The target was a bacterial DUF3168 domain-containing protein, with this sequence: MLNELRDSITSDLTTAGIKALGYIGEVITPPCALVVPSEPYLKRPDATERIPFRKVKANVDVLLLVPREGGEKAAAALIDDLIEDAYRALNQNHDIKAASRPGVVTVSGSKYVGSVLSIEALAEEP

The starting binder was a nanobody, numbered here sequentially along its chain: QVQLVESGGGLVQAEGSLRLSCLVSGDTFGISNMGWYRQAPGKQREFVARINPLGSTDYADSVRGRFTISKDNSKKTLYLQMGSLQPEDTAVYYCRLILWSSYWGQGTQVTVSS

The two are predicted to dock like this:
């Protein structure tokens, strides 16, 4: 179940003390993690991959956001710390494919520093 | 609350260029995954290009090197620059925004004549 995957990711982040948001309608207050579907959300394995019968790949993004206040050096430290904390929180139960280079993300006209952790999981074919 | 409006489609000669635009309402543009899809007559809708909140991009093999996805956060606009257009690029092109939910535009027709 795709919602169970996103709920598991959200739960692991929250257990590690990271504010995690799994659905629209909540106020986005960095530092935080947004747990959202990636694109493609479901994908058939490549022919070269040895994946169990009736499994598909599910892709979830974890968008990490930190404040920019306090200058460029402070924001770089905050996002690096959040990336490491999120990686440790998720790596025990999830396959983390990558963390993106940090960059500026605009939310409601405000600018933050963000990074995307790309999560891949095997899911049952629907 | 989220609305997507495509524009920029039309008729163009082979080897020509077009730029598609997708204007997005609402405050979620900057945190959303976004992309372009297309559907030719009698075919299923297919992936063309995507861009994530940090600007990372990916393309379908059939368009790689010819098309460029980009965005302008201040204008809340997603772009698809299409070059070296061929008749097989003829399709309705759809803008897509993905956050906790997925949203589609109504599409814009692109027709490439020989």
């Amino acid at each position: 179940m795709l919602n169970e995957l996103r709920d598991s990711i959200t739960s692991d982040l929250t257990t590690a003390g990271i504010k995690a948001l799994g659905y629209i309608g909540e106020v986005i207050t960095p530092p935080c993690a947004l747990v959202v579907p990636s694109e493609p959300y479901l994908k058939r394995p490549d022919a070269t991959e040895r994946i169990p019968f009736r499994k598909v790949k599910a892709n979830v993004d974890v968008l990490l956001l930190v404040p920019r206040e306090g200058g460029e050096k402070a924001a770089a430290a905050l996002i690096d710390d959040l990336i490491e904390d999120a990686y440790r929180a998720l790596n025990q139960n999830h396959d983390i494919k990558a963390a993106s280079r940090p960059g500026v993300v605009t939310v409601s006209g405000s600018k933050y520093v963000g990074s995307v952790l790309s999560i891949e999981a095997l899911a049952e074919e629907p | 609350q989220v609305q997507l409006v495509e524009s920029g489609g039309g008729l163009v000669q082979a080897e020509g260029s077009l730029r598609l635009s997708c204007l997005v309402s609402g405050d979620t543009f900057g945190i959303s995954n976004m992309g372009w899809y297309r559907q030719a007559p009698g075919k299923q809708r297919e992936f063309v290009a995507r861009i994530n909140p940090l600007g990372s991009t990916d393309y379908a093999d059939s368009v790689r090197g010819r098309f460029t996805i980009s965005k302008d956060n201040s204008k809340k606009t997603l772009y698809l620059q299409m070059g070296s257009l061929q008749p097989e690029d003829t399709a309705v092109y759809y803008c897509r925004l993905i956050l906790w939910s997925s949203y589609w535009g109504q599409g814009t027709q692109v027709t490439v004549s020989s």

Every structure and outcome that follows reflects a computed view of the interface, and none was measured in a lab.

## Variant 1: G30D, I31A, L54R

The first variant combined G30D and I31A in CDR1 with L54R in CDR2, and predicted affinity fell. The binder's Ile31 had rested against target Leu34, Leu63 and Val107, and its Leu54 against a strand surface including Val105 and Val116. The variant could not be placed reliably. Trading hydrophobic bulk for charge probably suited this surface poorly, though no single mutation could be blamed.

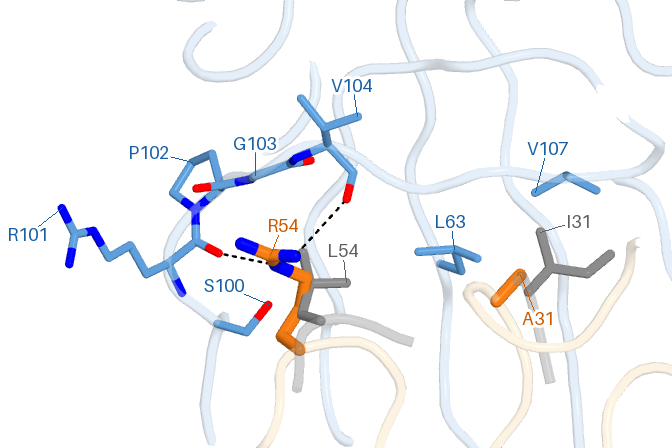
L54R and I31A near target Leu63, Gly103 and Val107, with old side chains gray, new ones orange and target residues blue. Here and below, any dashes link polar atoms that lie close in one sampled model; the text follows the consensus of the predictions, so the two can differ.

## Variant 2: G30N

With G30N alone, predicted affinity also fell below that of the starting design, still the incumbent. The binder's Gly30 had only grazed target Val105 and Thr106, yet asparagine left the pose uncertain. Perhaps CDR1 needed glycine's small size or backbone freedom.

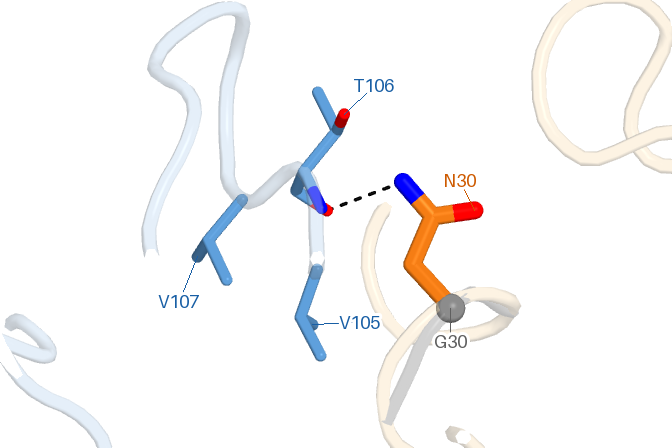
G30N beside target Val105, Thr106 and Val107.

## Variant 3: L99D

L99D, in CDR3, raised predicted affinity and gave a new incumbent. The binder's Leu99 had leaned on target Val36, whereas Asp99 lay against Ile24. Binder Trp100 exchanged its packing on target Gly22 and Ile24 for Arg6 and Val35, and binder Ile31 reached target Ile28. Since the aspartate formed no salt bridge, the benefit may have come from a reseating of the loop.

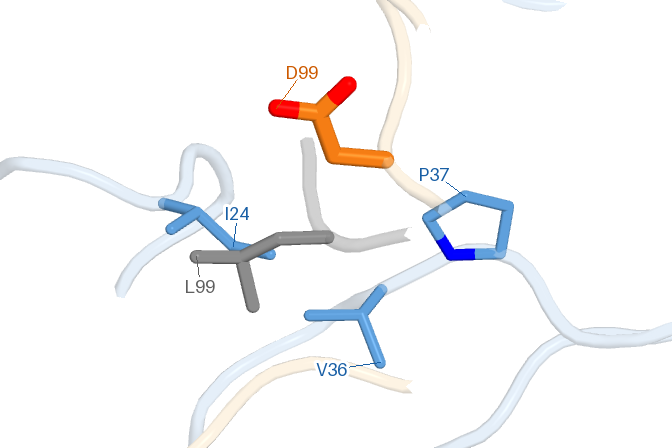
L99D with target Ile24, Val36 and Pro37.

## Variant 4: R96I

Next came R96I in CDR3, and predicted affinity held about level, so the incumbent stayed. The binder's Arg96 had formed a salt bridge with target Glu39, while isoleucine found no lasting contact. That bridge apparently contributed little on balance.

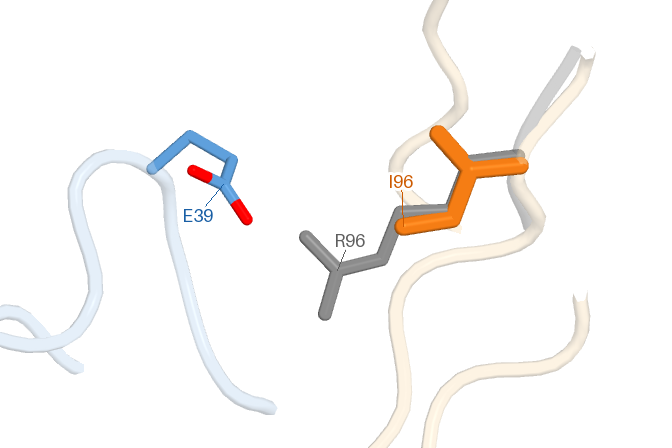
R96I and target Glu39.

## Variant 5: T28S, I98W

When T28S in CDR1 was paired with I98W in CDR3, predicted affinity fell. The binder's Ser28 still touched target Ile24, and its Trp98 kept isoleucine's contacts with target Pro37 and Glu39 while adding a hydrogen bond to the latter. The contacts did not explain the loss.

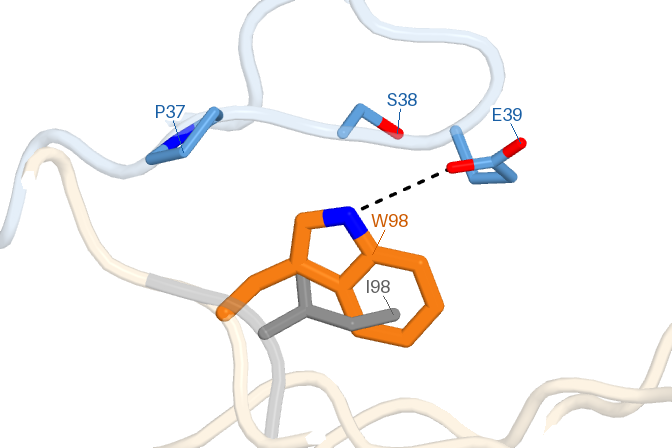
I98W alongside target Pro37, Ser38 and Glu39.

## Variant 6: D27Q, N52D, W100Y

This variant changed each CDR, through D27Q, N52D and W100Y, and predicted affinity fell sharply. The binder's Asp27 and Asn52 had been marginal contacts, but its Trp100 had nestled among target Arg6, Tyr23, Val35, Val36, Pro37 and Tyr41, hydrogen bonding to the backbone of Gly22 and Val35. No dependable pose remained. Losing the tryptophan was the natural suspect, although this variant did not isolate it.

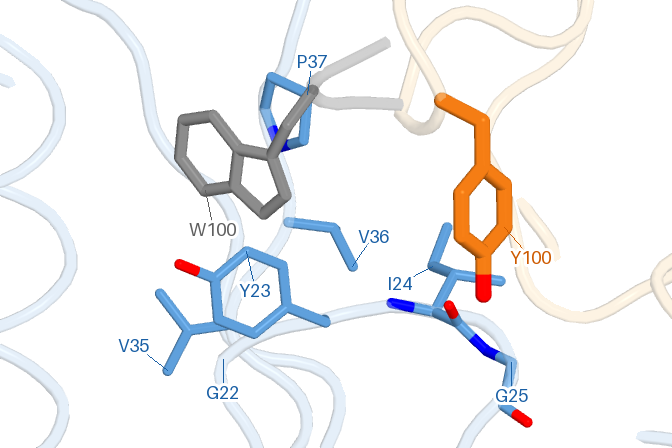
W100Y near target Gly22, Tyr23 and Val35, with the variant laid onto the earlier design's pose.

## Variant 7: T28W

After T28W in CDR1, predicted affinity rose, and the variant became the incumbent. Threonine had packed only against target Ile24; the broad indole ring also covered Gly22, Tyr23, Ile28 and Leu34, which plausibly explained the gain. The binder's Val2 and Tyr103 joined in on target Ile24, and its Asp27 hydrogen bonded to target Ser108. The salt bridge from binder Arg96 was lost.

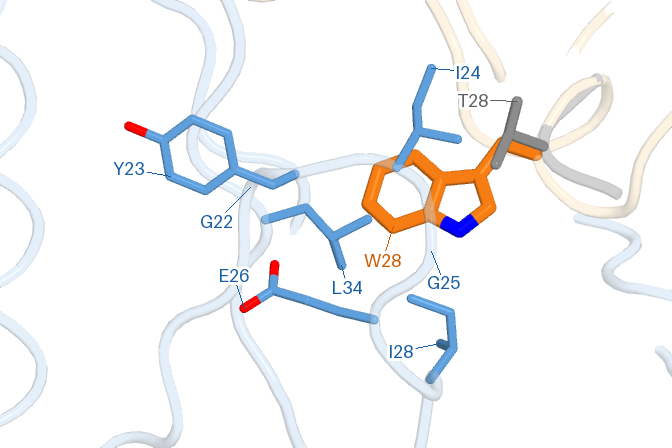
T28W among target Gly22, Tyr23, Ile24, Ile28 and Leu34.

## Variant 8: N52R, I98L

N52R in CDR2 and I98L in CDR3 together brought a steep fall in predicted affinity. In the incumbent, Asn52 had just brushed target Val116, and Ile98 had sat against target Pro37. The variant had no convincing placement, and those modest contacts did not account for so large a loss.

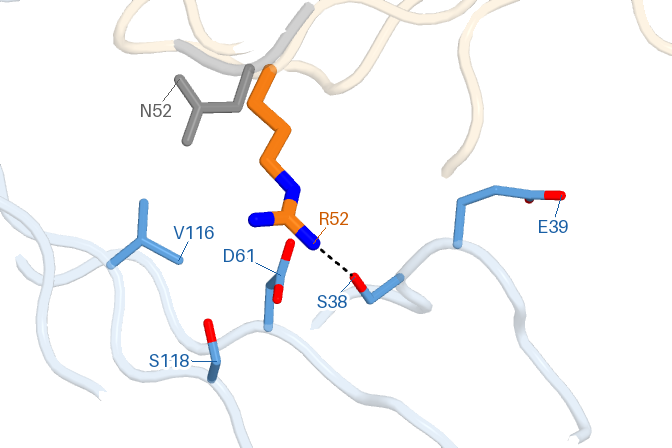
N52R near target Ser38, Asp61, Val116 and Ser118.

## Variant 9: R96G, I98L, D99Y

CDR3 then received R96G, I98L and D99Y. Predicted affinity rose, and all three were carried forward. The binder's Tyr99 spanned target Ile24 and Val36, where aspartate had reached only Ile24. Its Gly96 made no stable contact, its Leu98 only skimmed target Val36 and Pro37, and its Trp28 shifted from target Gly22 toward Gly25 and Glu26. An aromatic ring across hydrophobic side chains was a reasonable explanation, but the credit belonged to the set.

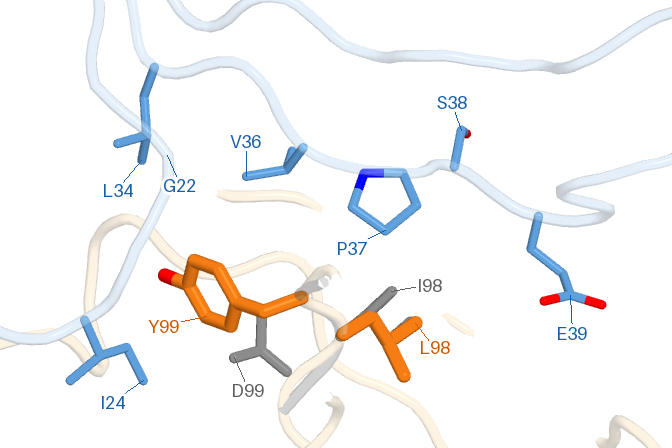
D99Y and I98L with target Ile24, Val36 and Pro37.

## Variant 10: I31Y

I31Y in CDR1 left predicted affinity essentially unchanged and was not kept. Tyrosine retained target Ile28, Leu34 and Val107, but exchanged Leu63 and Val105 for Leu65. Elsewhere, binder Asp27 stopped packing against target Ser108, and binder Arg50 lost its hydrogen bond to the backbone of target Glu39. The hydrophobic patch seemed to accept a larger residue without rewarding it.

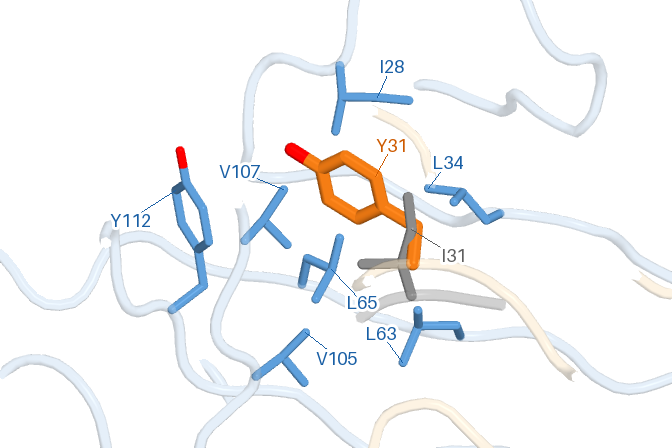
I31Y among target Ile28, Leu34, Leu63, Leu65 and Val107.

## Variant 11: P53S, Y103K

With P53S in CDR2 and Y103K in CDR3, predicted affinity fell a long way. The binder's Pro53 had rested on target Leu63, and its Tyr103 on target Ile24; afterward, the pose was unresolved. Both mutations put polar side chains where rings had met hydrophobic ones, and losing proline may also have loosened CDR2. Their effects could not be separated.

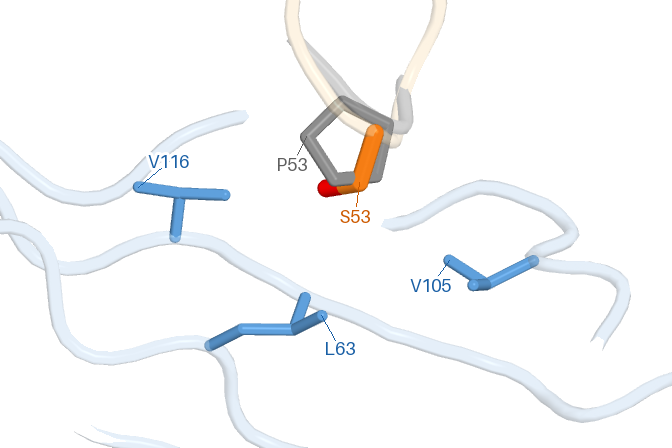
P53S near target Leu63, Val105 and Val116.

## Variant 12: L54Q

The single CDR2 mutation L54Q produced a large fall in predicted affinity. Leucine had covered target Gly103, Val105, Gly114 and Ser115, and with glutamine the binder found no clear seat. Because the two side chains are broadly similar in size, polarity was the likely problem: an amide is costly to bury without hydrogen-bond partners.

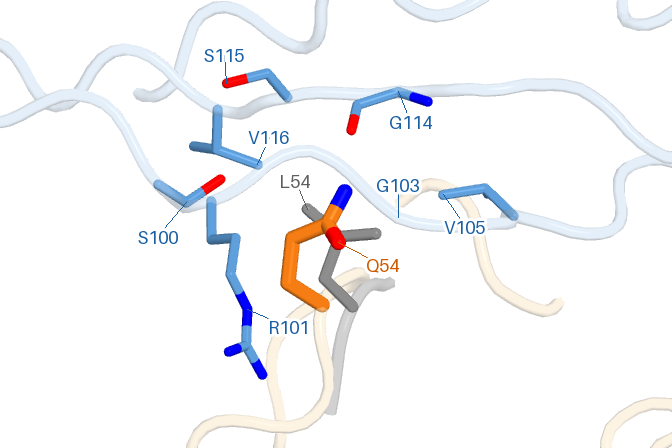
L54Q with target Gly103, Val105, Gly114 and Ser115.

## Variant 13: G30I

Under G30I in CDR1, predicted affinity fell. Isoleucine did pack against target Thr106 and Val107, but the neighboring binder Ile31 lost target Leu63 and Val105, and binder Asp27 lost its packing on target Ser108. Together with G30N, this suggested that a side chain here, polar or hydrophobic, disturbed the fit of the loop.

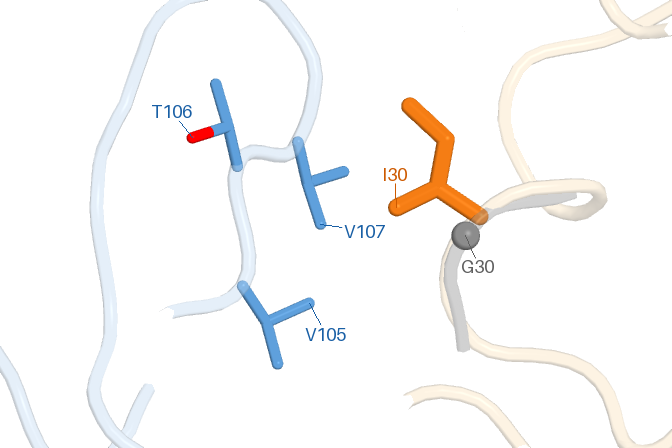
G30I beside target Val105, Thr106 and Val107.

## Variant 14: W28S, G96R, Y99L

W28S in CDR1 arrived with two CDR3 reversions, G96R and Y99L, and predicted affinity fell heavily. The binder's Trp28 had lain along target Tyr23 through Glu26 and on Ile28, whereas serine held none of them. Binder Leu99 kept target Val36 but gave up Ile24, as binder Val2 also did. Binder Arg96 regained its salt bridge with target Glu39, which apparently could not make up for the lost packing.

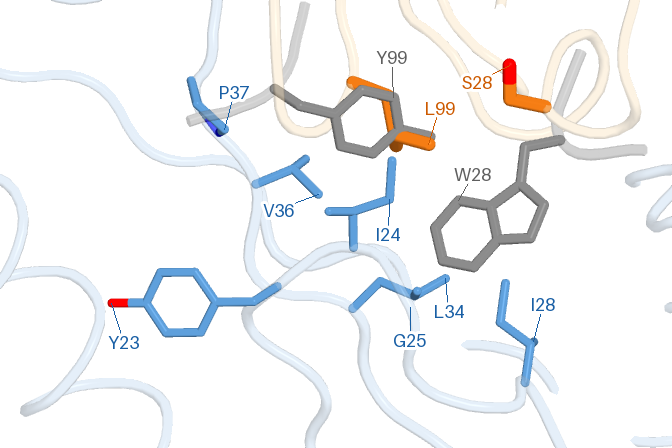
W28S and Y99L near target Tyr23, Ile24, Ile28 and Val36.

## Variant 15: N52R, L54F

CDR2 took N52R and L54F together; predicted affinity rose, making this the incumbent. Where asparagine had hardly engaged, the binder's Arg52 formed a salt bridge with target Asp61 and hydrogen bonds to Ser38 and Ser118. Its Phe54 kept leucine's partners and added target Leu63 and Val116, although some CDR1 packing was lost.

Either mutation could have driven the gain. N52R had fared badly with I98L in variant 8, yet Leu98 was present here too, so the effect of that pair evidently depended on the surrounding sequence.

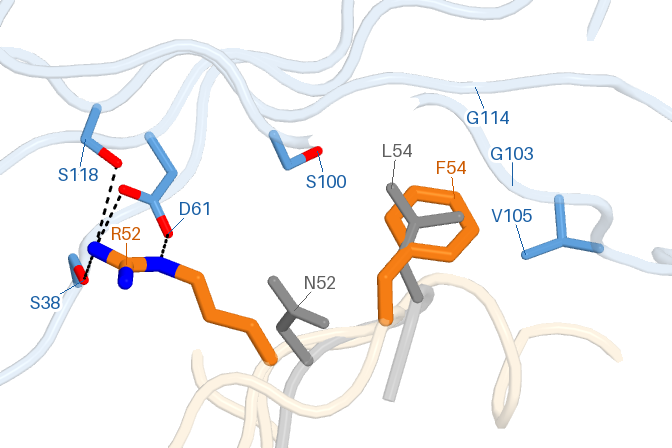
L54F and N52R with target Ser38, Asp61, Val105 and Ser118.

## Variant 16: L98Y

Following L98Y in CDR3, predicted affinity fell steeply. Leucine had made only glancing contact with target Val36, Pro37 and Glu39, and tyrosine yielded no trustworthy pose. There may have been too little room for an aromatic ring, a reading consistent with the earlier variant containing I98W.

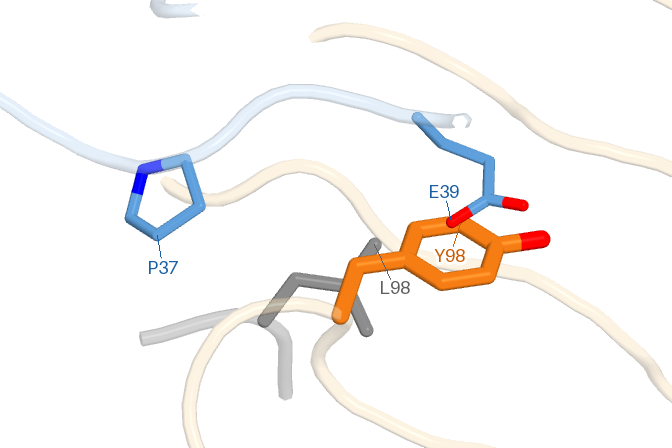
L98Y next to target Pro37 and Glu39.

## Variant 17: W100V

W100V changed CDR3 alone, and the fall in predicted affinity was large. Tryptophan had contacted target Arg6, Tyr23, Val35 through Pro37, Tyr41 and Val60, with a hydrogen bond to the Val35 backbone. With valine, the binder's position became uncertain. A small branched side chain presumably could not fill that site, however hydrophobic it was.

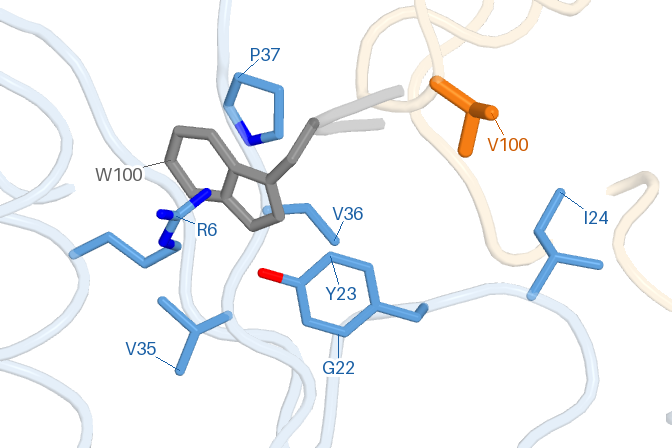
W100V near target Arg6, Tyr23, Val35 and Pro37, with the variant superimposed on the earlier design's pose.

## Variant 18: N33S, Y103W

Combining N33S in CDR1 with Y103W in CDR3 made predicted affinity fall sharply. The binder's Asn33 had hydrogen bonded to target Asp61 and the backbone of Pro37, while its Tyr103 had touched target Ile24. No well-defined complex emerged. Serine may have been too short to make those bonds, or tryptophan too bulky for its place.

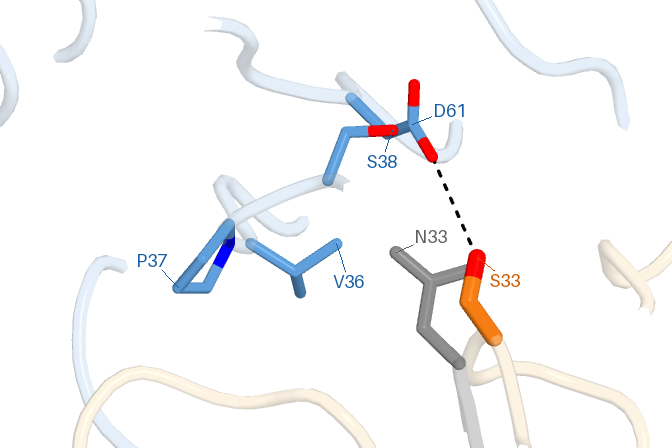
N33S with target Pro37, Ser38 and Asp61.

## What the predictions favored

The best design overall was variant 15, with this sequence: QVQLVESGGGLVQAEGSLRLSCLVSGDWFGISNMGWYRQAPGKQREFVARIRPFGSTDYADSVRGRFTISKDNSKKTLYLQMGSLQPEDTAVYYCGLLYWSSYWGQGTQVTVSS

Relative to the start, it carried T28W, N52R, L54F, R96G, I98L and L99Y. Its predicted affinity was far higher, and its interface was modelled with moderate confidence.

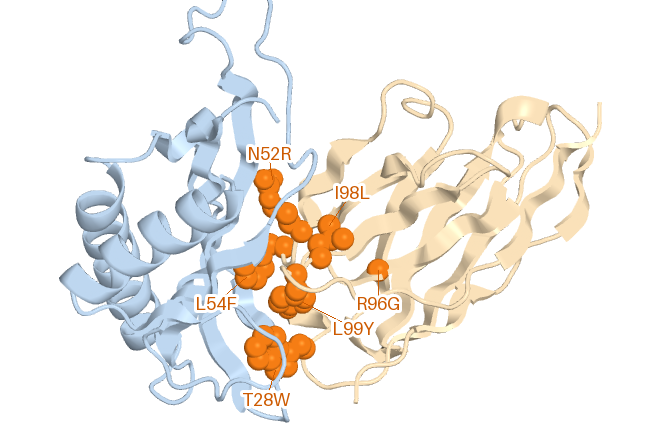
The whole final complex, with the target pale blue, the binder pale orange and side chains that differ from the start as orange spheres.

The predictions favored broad aromatic and hydrophobic coverage. On the binder, that meant Trp100 in the site around target Val35 and Pro37, and Trp28 along the target's Ile24 loop, accompanied by binder Tyr99 and Tyr103. Against the target strands bearing Leu63, Val105 and Val116, they favored a binder with leucine or phenylalanine at 54, isoleucine or tyrosine at 31, and probably proline at 53.

The best design also placed polar groups where they had partners. Binder Asn33 and Arg52 converged on target Asp61, binder Tyr37 and Arg50 hydrogen bonded to target Glu39, and binder Asp27 to target Ser108. The salt bridge from binder position 96 appeared dispensable.

The predictions argued against replacing the binder's Gly30, shrinking either interface tryptophan, putting a polar residue at 54 or putting an aromatic ring at 98. They tended to reward added contact where the binder's loops could accommodate it while keeping these main anchors in place.